# Minibinder design against a Flavobacteriales Roadblock/LAMTOR2 domain-containing protein

Target sequence: MVDLNILVAETGADSGLIFSIDGILIESYNLEYDGNVAAMIGMILKMSLELSEDLNKGDLKQLMIKNCDGIVVANKDHNDNCIALLSKDLSKMGLLLRKMDTIFNN

Starting minibinder: VPASRPELRRLRRFLRFLRRLERRRDPGSGLYISFSDRRAGRADEEYGPPALIRILEDAIAAS

Modelled complex:
């Protein structure tokens, strides 16, 4: 079991969530509008999976959304269980990516 | 194999989404996606916003 509190602390993220790819929130840490965020990230993950299926690119592993205000990193396992981490600090990008890769067996 | 009509609709929808996301963000902002092809044993492939748009444009044009 992933402990969101520990994961957020170790990566320096601001918040996190555990959700299904269908956008159903399971757990969140330090995040307002957590259900809406889970639904939005789930929708993007689904579109990315459909892209992979349509174009034969393999299995979806990770997505990242970044802009000048922050970064979201989300990973999916083989059972469509998802974890996302959010940070307002772009300098955390490398640590977020590495920790998520470690948890999801890269 | 040529894209089916439902596939083509999905590709066009995703392309519109990515173009809207890019237009409303700073340079270098947007969606990055990593895929793994377990069956082929290939290394992960990462695609950023220009590459995703190009892949979609090419797939639509080929159909």
């Amino acid at each position: 079991m992933v402990d969101l509190n520990i994961l957020v602390a170790e990566t320096g993220a601001d918040s996190g969530l555990i959700f299904s790819i269908d956008g159903i929130l399971i757990e969140s840490y330090n995040l307002e509008y957590d259900g809406n965020v889970a639904a939005m990230i789930g929708m993007i993950l689904k579109m990315s999976l459909e892209l992979s299926e349509d174009l034969n690119k393999g299995d979806l592993k990770q997505l990242m959304i970044k802009n000048c205000d922050g970064i979201v990193v989300a990973n999916k396992d083989h059972n469509d269980n998802c974890i996302a981490l959010l940070s307002k600090d772009l300098s955390k990008m490398g640590l977020l990516l590495r920790k998520m890769d470690t948890i999801f067996n890269n | 194999v040529p894209a089916s009509r439902p596939e083509l609709r999905r590709l066009r929808r995703f392309l519109r989404f990515l173009r809207r996301l890019e237009r409303r963000r700073d340079p270098g902002s947007g969606l990055y996606i990593s895929f793994s092809d377990r069956r082929a044993g290939r290394a992960d492939e990462e695609y950023g916003p220009p590459a995703l748009i190009r892949i979609l444009e090419d797939a639509i044009a080929a159909s």

All structures and binding changes here were predicted and scored by computer, not measured experimentally.

## The first strand and second helix

L31F+L52R changed binder L31, which lay against target I44 and L63, and binder L52, which grazed target L51. Predicted binding was weaker, so the starting design remained the template, the best design so far. The variant had no reliable placement on the target, leaving the cause unclear.

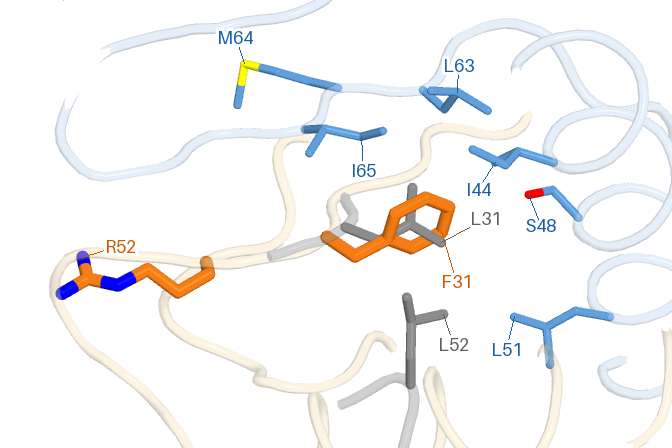
L31F+L52R near target I44, L51 and L63, with old side chains gray, new ones orange and target residues blue. Throughout, dashed lines are the polar contacts of just the one model drawn; some don't hold up in repeat predictions, and the text doesn't count them.

I55L altered a second-helix residue that only brushed target L55 and K57. Predicted binding was greatly improved, and this became the template. The new leucine packed against target L55, while binder E45 gained a salt bridge and Y47 a hydrogen bond to target K57. Leucine branches farther from the backbone than isoleucine, which probably suited both the helix and the reach to the target.

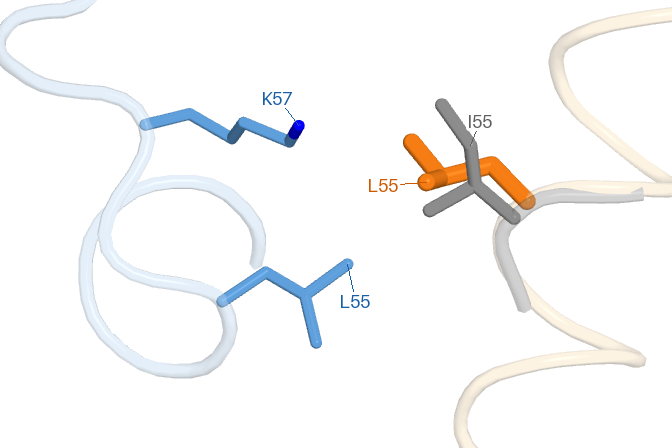
I55L with target L55 and K57.

E7Q+S34T replaced binder E7, which sat against the like-charged target D54, and S34, whose backbone hydrogen-bonded to target K61 and Q62. The pair was predicted to be beneficial and was carried forward. Q7 hydrogen-bonded to D54, and T34 kept the backbone bonds while packing on K61. Relief of charge repulsion and threonine's preference for strands could each have contributed.

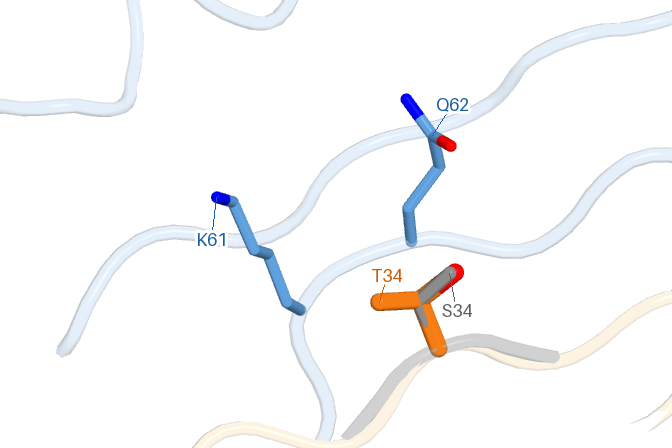
S34T with target K61 and Q62.

## The strand edge and nearby positions

In S36D+E46R, binder S36 had paired with the backbone of target D59 and leaned on K61, whereas E46 had no persistent contact. This variant was inferior by the score and was dropped. R46 hydrogen-bonded to target Q62, but D36 pressed against D59, possibly an unfavorable meeting of two acids.

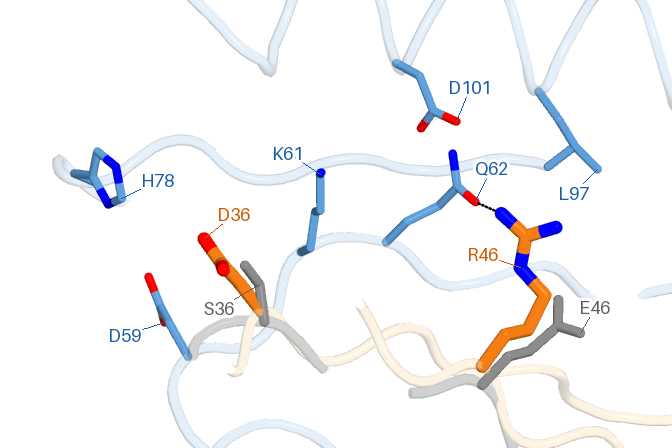
S36D+E46R with target D59, K61, Q62 and L97.

D26R+E46R+L56I changed binder D26, marginally in contact with target C68, the unengaged E46, and L56, which rested on target L51. Predicted binding was stronger, and all three edits entered the template. R26 still only grazed C68, R46 brushed target Q62, M64 and L97, and I56 stayed on L51. These small differences did not explain the gain, though swapping two acids for arginines may have suited an acidic target.

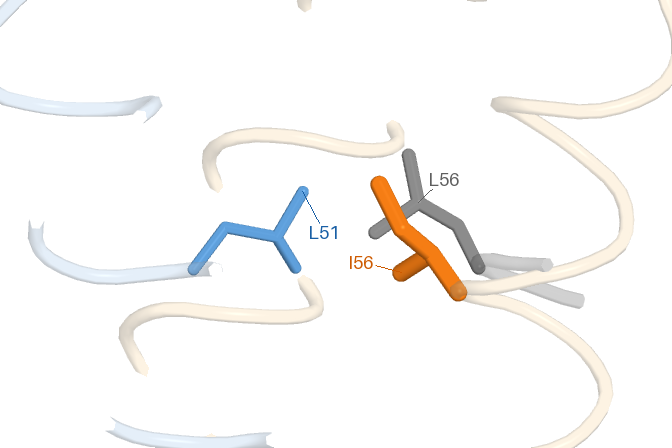
L56I with target L51.

S36D was then made alone, replacing the binder serine beside target D59 and K61. It was predicted to be harmful and was not kept. The backbone bond survived, but the side chain moved from K61 to D59. Binder F35 lost target L51, D37 lost G58, and E45 lost its salt bridge to K57, suggesting that the added charge unsettled this end of the strand.

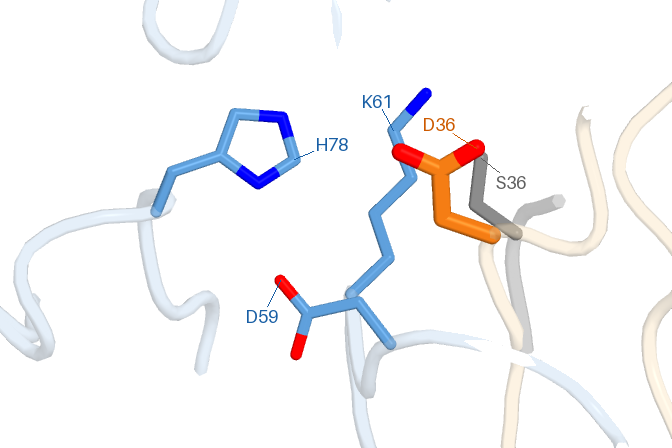
S36D with target D59, K61 and H78.

P6R+S36D combined that edit with one at binder P6, a first-helix residue with no regular target partner. Predicted binding was reduced, and the template stood. R6 found no partner either, while D36 again lay on target D59 and the same three neighboring contacts disappeared, consistent with the aspartate being responsible.

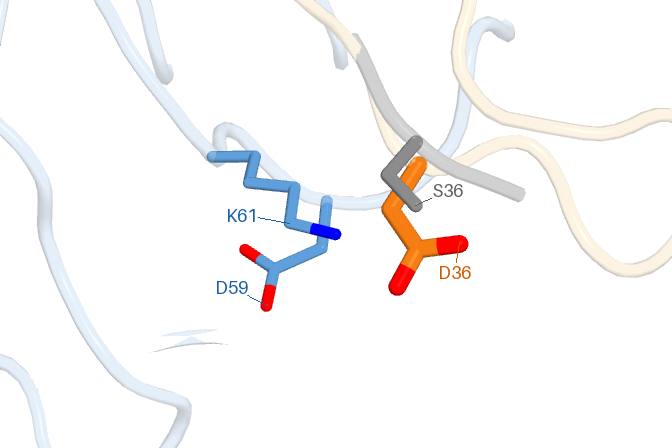
S36D with target D59 and K61.

## The N-terminus and outlying positions

A3L+P6R changed two binder residues that made no lasting contact with the target. The variant was superior by the score and became the template. L3 packed against target D54, and binder R10 gained a salt bridge to E50 and A59 a contact with L55. R6 remained unengaged. The leucine may have extended the interface, although an indirect effect of replacing proline could not be excluded.

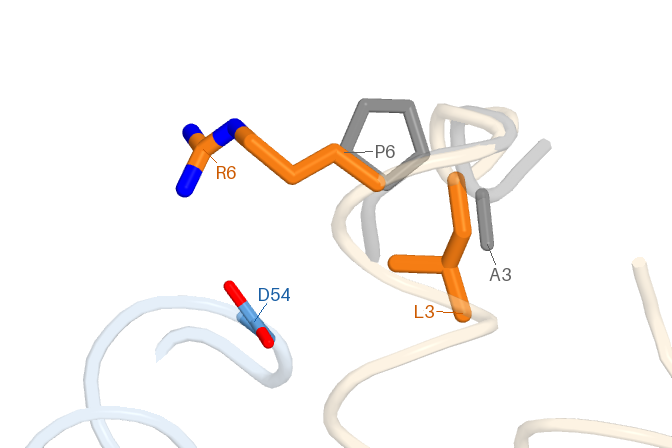
A3L+P6R with target D54.

S36D+P49I edited the binder serine next to target D59 and K61, along with P49, a second-helix residue without a steady partner. Predicted binding was essentially unchanged, so neither edit was adopted. I49 stayed clear of the target. D36 kept its backbone bond without packing on D59, and the neighboring contacts held, so the cost of aspartate apparently depended on its surroundings.

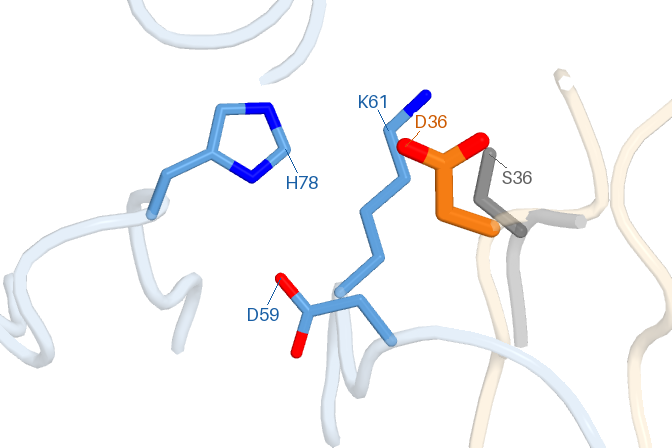
S36D with target D59, K61 and H78.

L21V+D44N replaced binder L21, which did not engage the target, and loop residue D44, which formed a salt bridge with target K61. Together they were predicted to be helpful and joined the template. V21 made no steady contact, and N44 only skimmed target K61 and N106. Binder L11 gained target D54 and L55, and F35 gained S48, but other salt bridges and the contact between the two L55 residues were lost. The contacts offered no clear explanation.

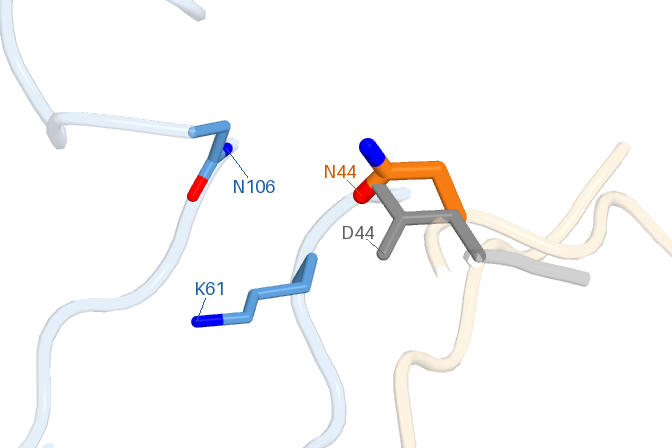
D44N with target K61 and N106.

R13M+G30Y changed binder R13, which had no stable partner, and G30, whose backbone bonded to target K66. The combination was predicted to be neutral and was set aside. M13 remained free. Y30 kept the backbone bond and packed on target K66 and M93, but binder Y32 lost K66, so one ring may simply have stood in for another.

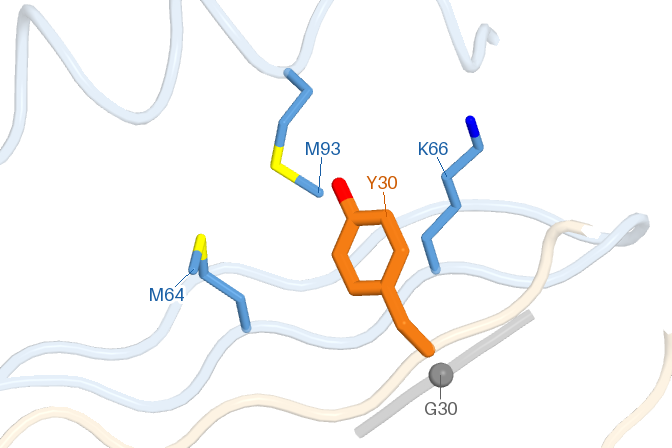
G30Y with target M64, K66 and M93.

## The hydrophobic face

F14N+L31D+R38T altered binder F14, packed on target M47, S48 and L51; L31, now on target L63 and I65; and R38, a loop residue without steady contacts. Predicted binding was weaker, and the edits were discarded. N14 retained M47 and hydrogen-bonded to target E50, D31 retained I65 and bonded to the K66 backbone, and T38 stayed free. The new polar bonds probably could not repay the lost hydrophobic burial.

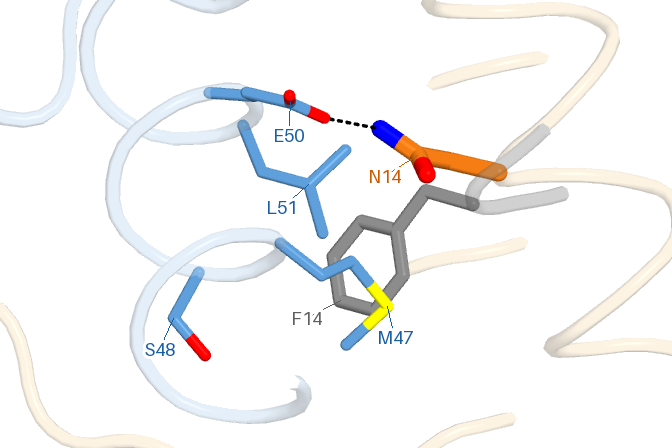
F14N with target M47, S48, E50 and L51.

F17R+L31F+Y47W replaced binder F17, which covered target I44 and M47; L31, on L63 and I65; and Y47, which packed on and hydrogen-bonded to K57. The set was predicted to be strongly deleterious and was not retained. R17 kept only M47, F31 touched the same residues as leucine, and W47 lost hold of the target. Charge on a nonpolar patch, loss of the tyrosine hydroxyl and extra bulk at 31 were all plausible causes.

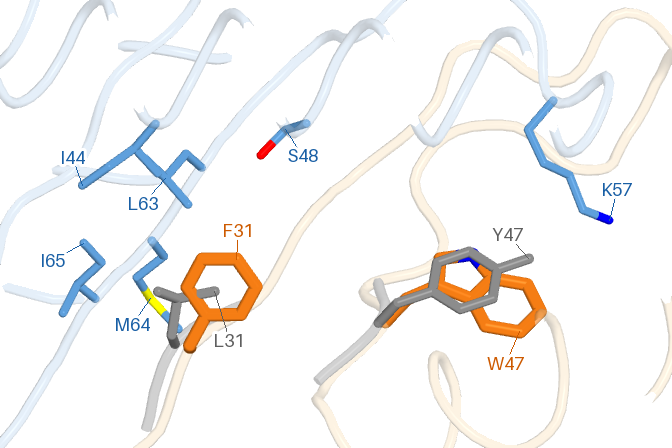
L31F+Y47W with target K57, L63 and I65.

L31K+T34I changed two binder strand residues: L31, against target L63 and I65, and T34, paired with and packed on K61 and Q62. The result was far inferior by the score, leaving the template in place. The binder shifted, with K31 merely grazing target K66 and N67, and I34 lying on M64 without the former backbone bonds. Lysine may have been excluded from the hydrophobic site, disturbing the strand pairing, though neither edit was tried alone.

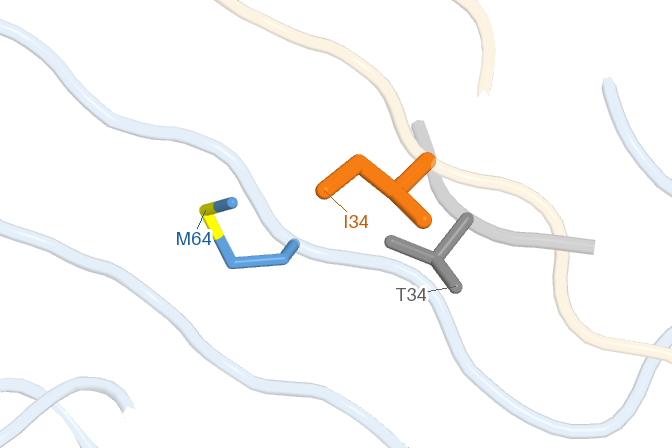
T34I with target M64, the old binder laid onto the new pose.

F35Y+I56W enlarged binder F35, nestled among target S48, L51, S52, K57 and L60, and I56, which also touched L51. Predicted binding was sharply reduced, and the pair was dropped. Y35 hydrogen-bonded to the S48 backbone but lost L51, while W56 spread over M47 and L51. Binder Q7 moved from target D54 to E50, suggesting that the added bulk displaced the first helix.

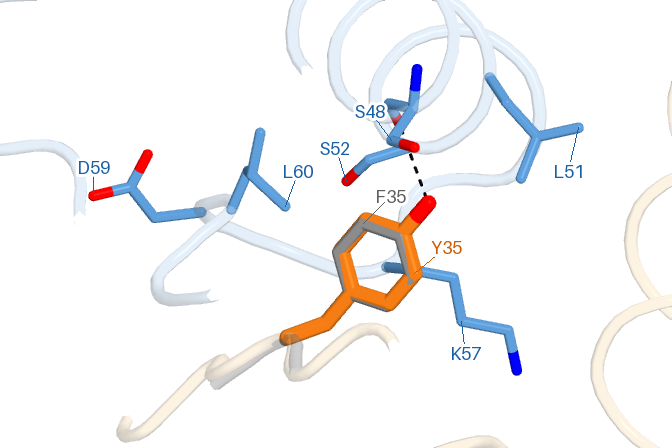
F35Y with target S48, L51, S52, K57 and L60.

## The helices and interface rim

R10E reversed the charge of a binder residue that packed on target E50 and formed salt bridges with E53 and D54. It was predicted to be harmless but brought no gain and was not adopted. E10 still lay on E50, now close to the like charges of E50 and D54. The salt bridges apparently contributed little, perhaps because water screened them.

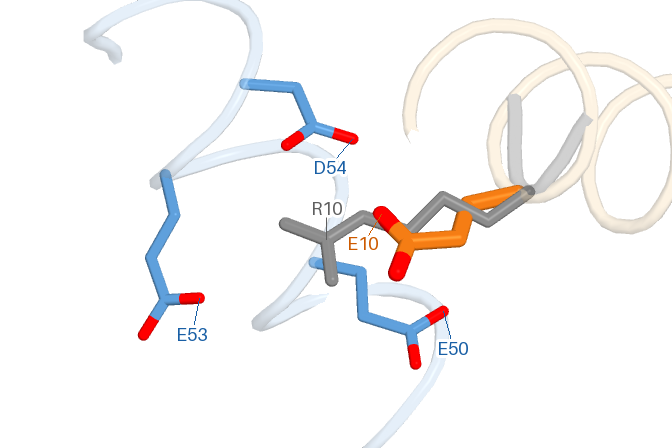
R10E with target E50, E53 and D54.

S29W+R46Y replaced binder S29, a loop residue against target N67, and R46, lightly touching target Q62 and L97. Predicted binding was reduced, so the template was kept. W29 reached only N67, Y46 made no lasting contact, and binder Y32 lost target K66. The large rings seemed to find no pocket to fill.

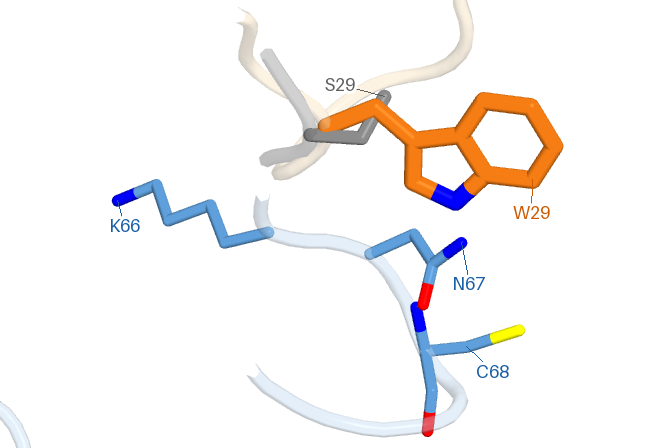
S29W with target K66, N67 and C68.

R13K+L52Y changed the unengaged binder R13 and L52, at the fringe of target L51. The pair was predicted to be deleterious and was left out. Neither new side chain held a target contact, and binder L11 lost target L55 while F35 lost S48, although other contacts formed. Tyrosine may have disturbed the packing behind the interface.

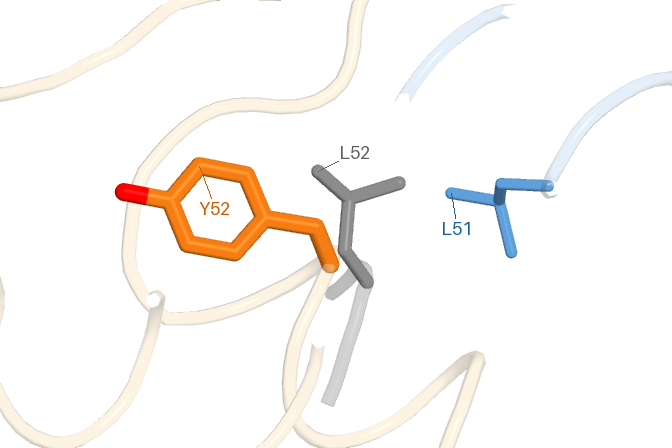
L52Y with target L51.

L11R+I33H replaced binder L11, set against target L51, D54 and L55, and I33, against S48. Predicted binding was much weaker, and the edits were rejected. No dependable pose emerged, so new contacts could not be assigned. Polar side chains at two central hydrophobic positions may have disrupted the interface or the binder's own core.

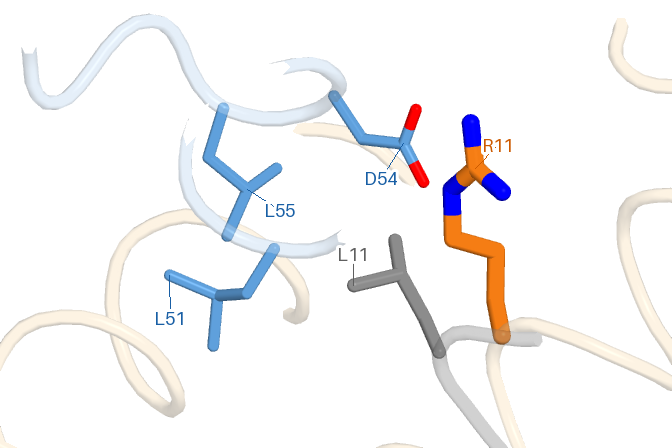
L11R with target L51, D54 and L55, the variant laid onto the earlier design's pose.

## The complex as a whole

The best design came from the L21V+D44N variant and also carried A3L, P6R, E7Q, D26R, S34T, E46R, I55L and L56I. Its interface was modelled with confidence, and its predicted binding was far stronger than at the start.

Final minibinder: VPLSRRQLRRLRRFLRFLRRVERRRRPGSGLYITFSDRRAGRANERYGPPALIRLIEDAIAAS

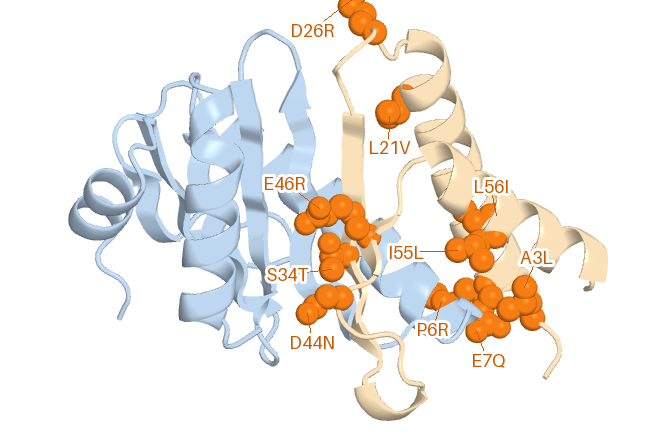
The final complex, with the target pale blue, the binder pale orange and side chains that differ from the start as orange spheres.

The predictions favored a binder that paired a strand with the target's edge while covering the adjacent helix with hydrophobic side chains. Binder G30, Y32, T34 and S36 supplied backbone bonds along target D59 to K66. Binder L11, F14, F17, I33, F35 and I56 covered the helical face from target I44 to L55, and L31 met L63 and I65. Leucine at binder position 55 gave the only gain traced to a single edit, and it was large. At the rim, the favored design placed neutral Q7 and L3 against target D54, and Y47 against K57.

The predictions argued against aspartate at binder position 36, which was at best neutral. Variants with polar or charged residues at binder 11, 14, 17, 31 or 33, or larger rings at 29, 31, 35, 46, 47, 52 or 56, also fared worse, though always as combined edits. Salt bridges from binder 10 and 44 appeared dispensable, so the modelled interface seemed to depend mainly on strand pairing and well-fitted hydrophobic packing.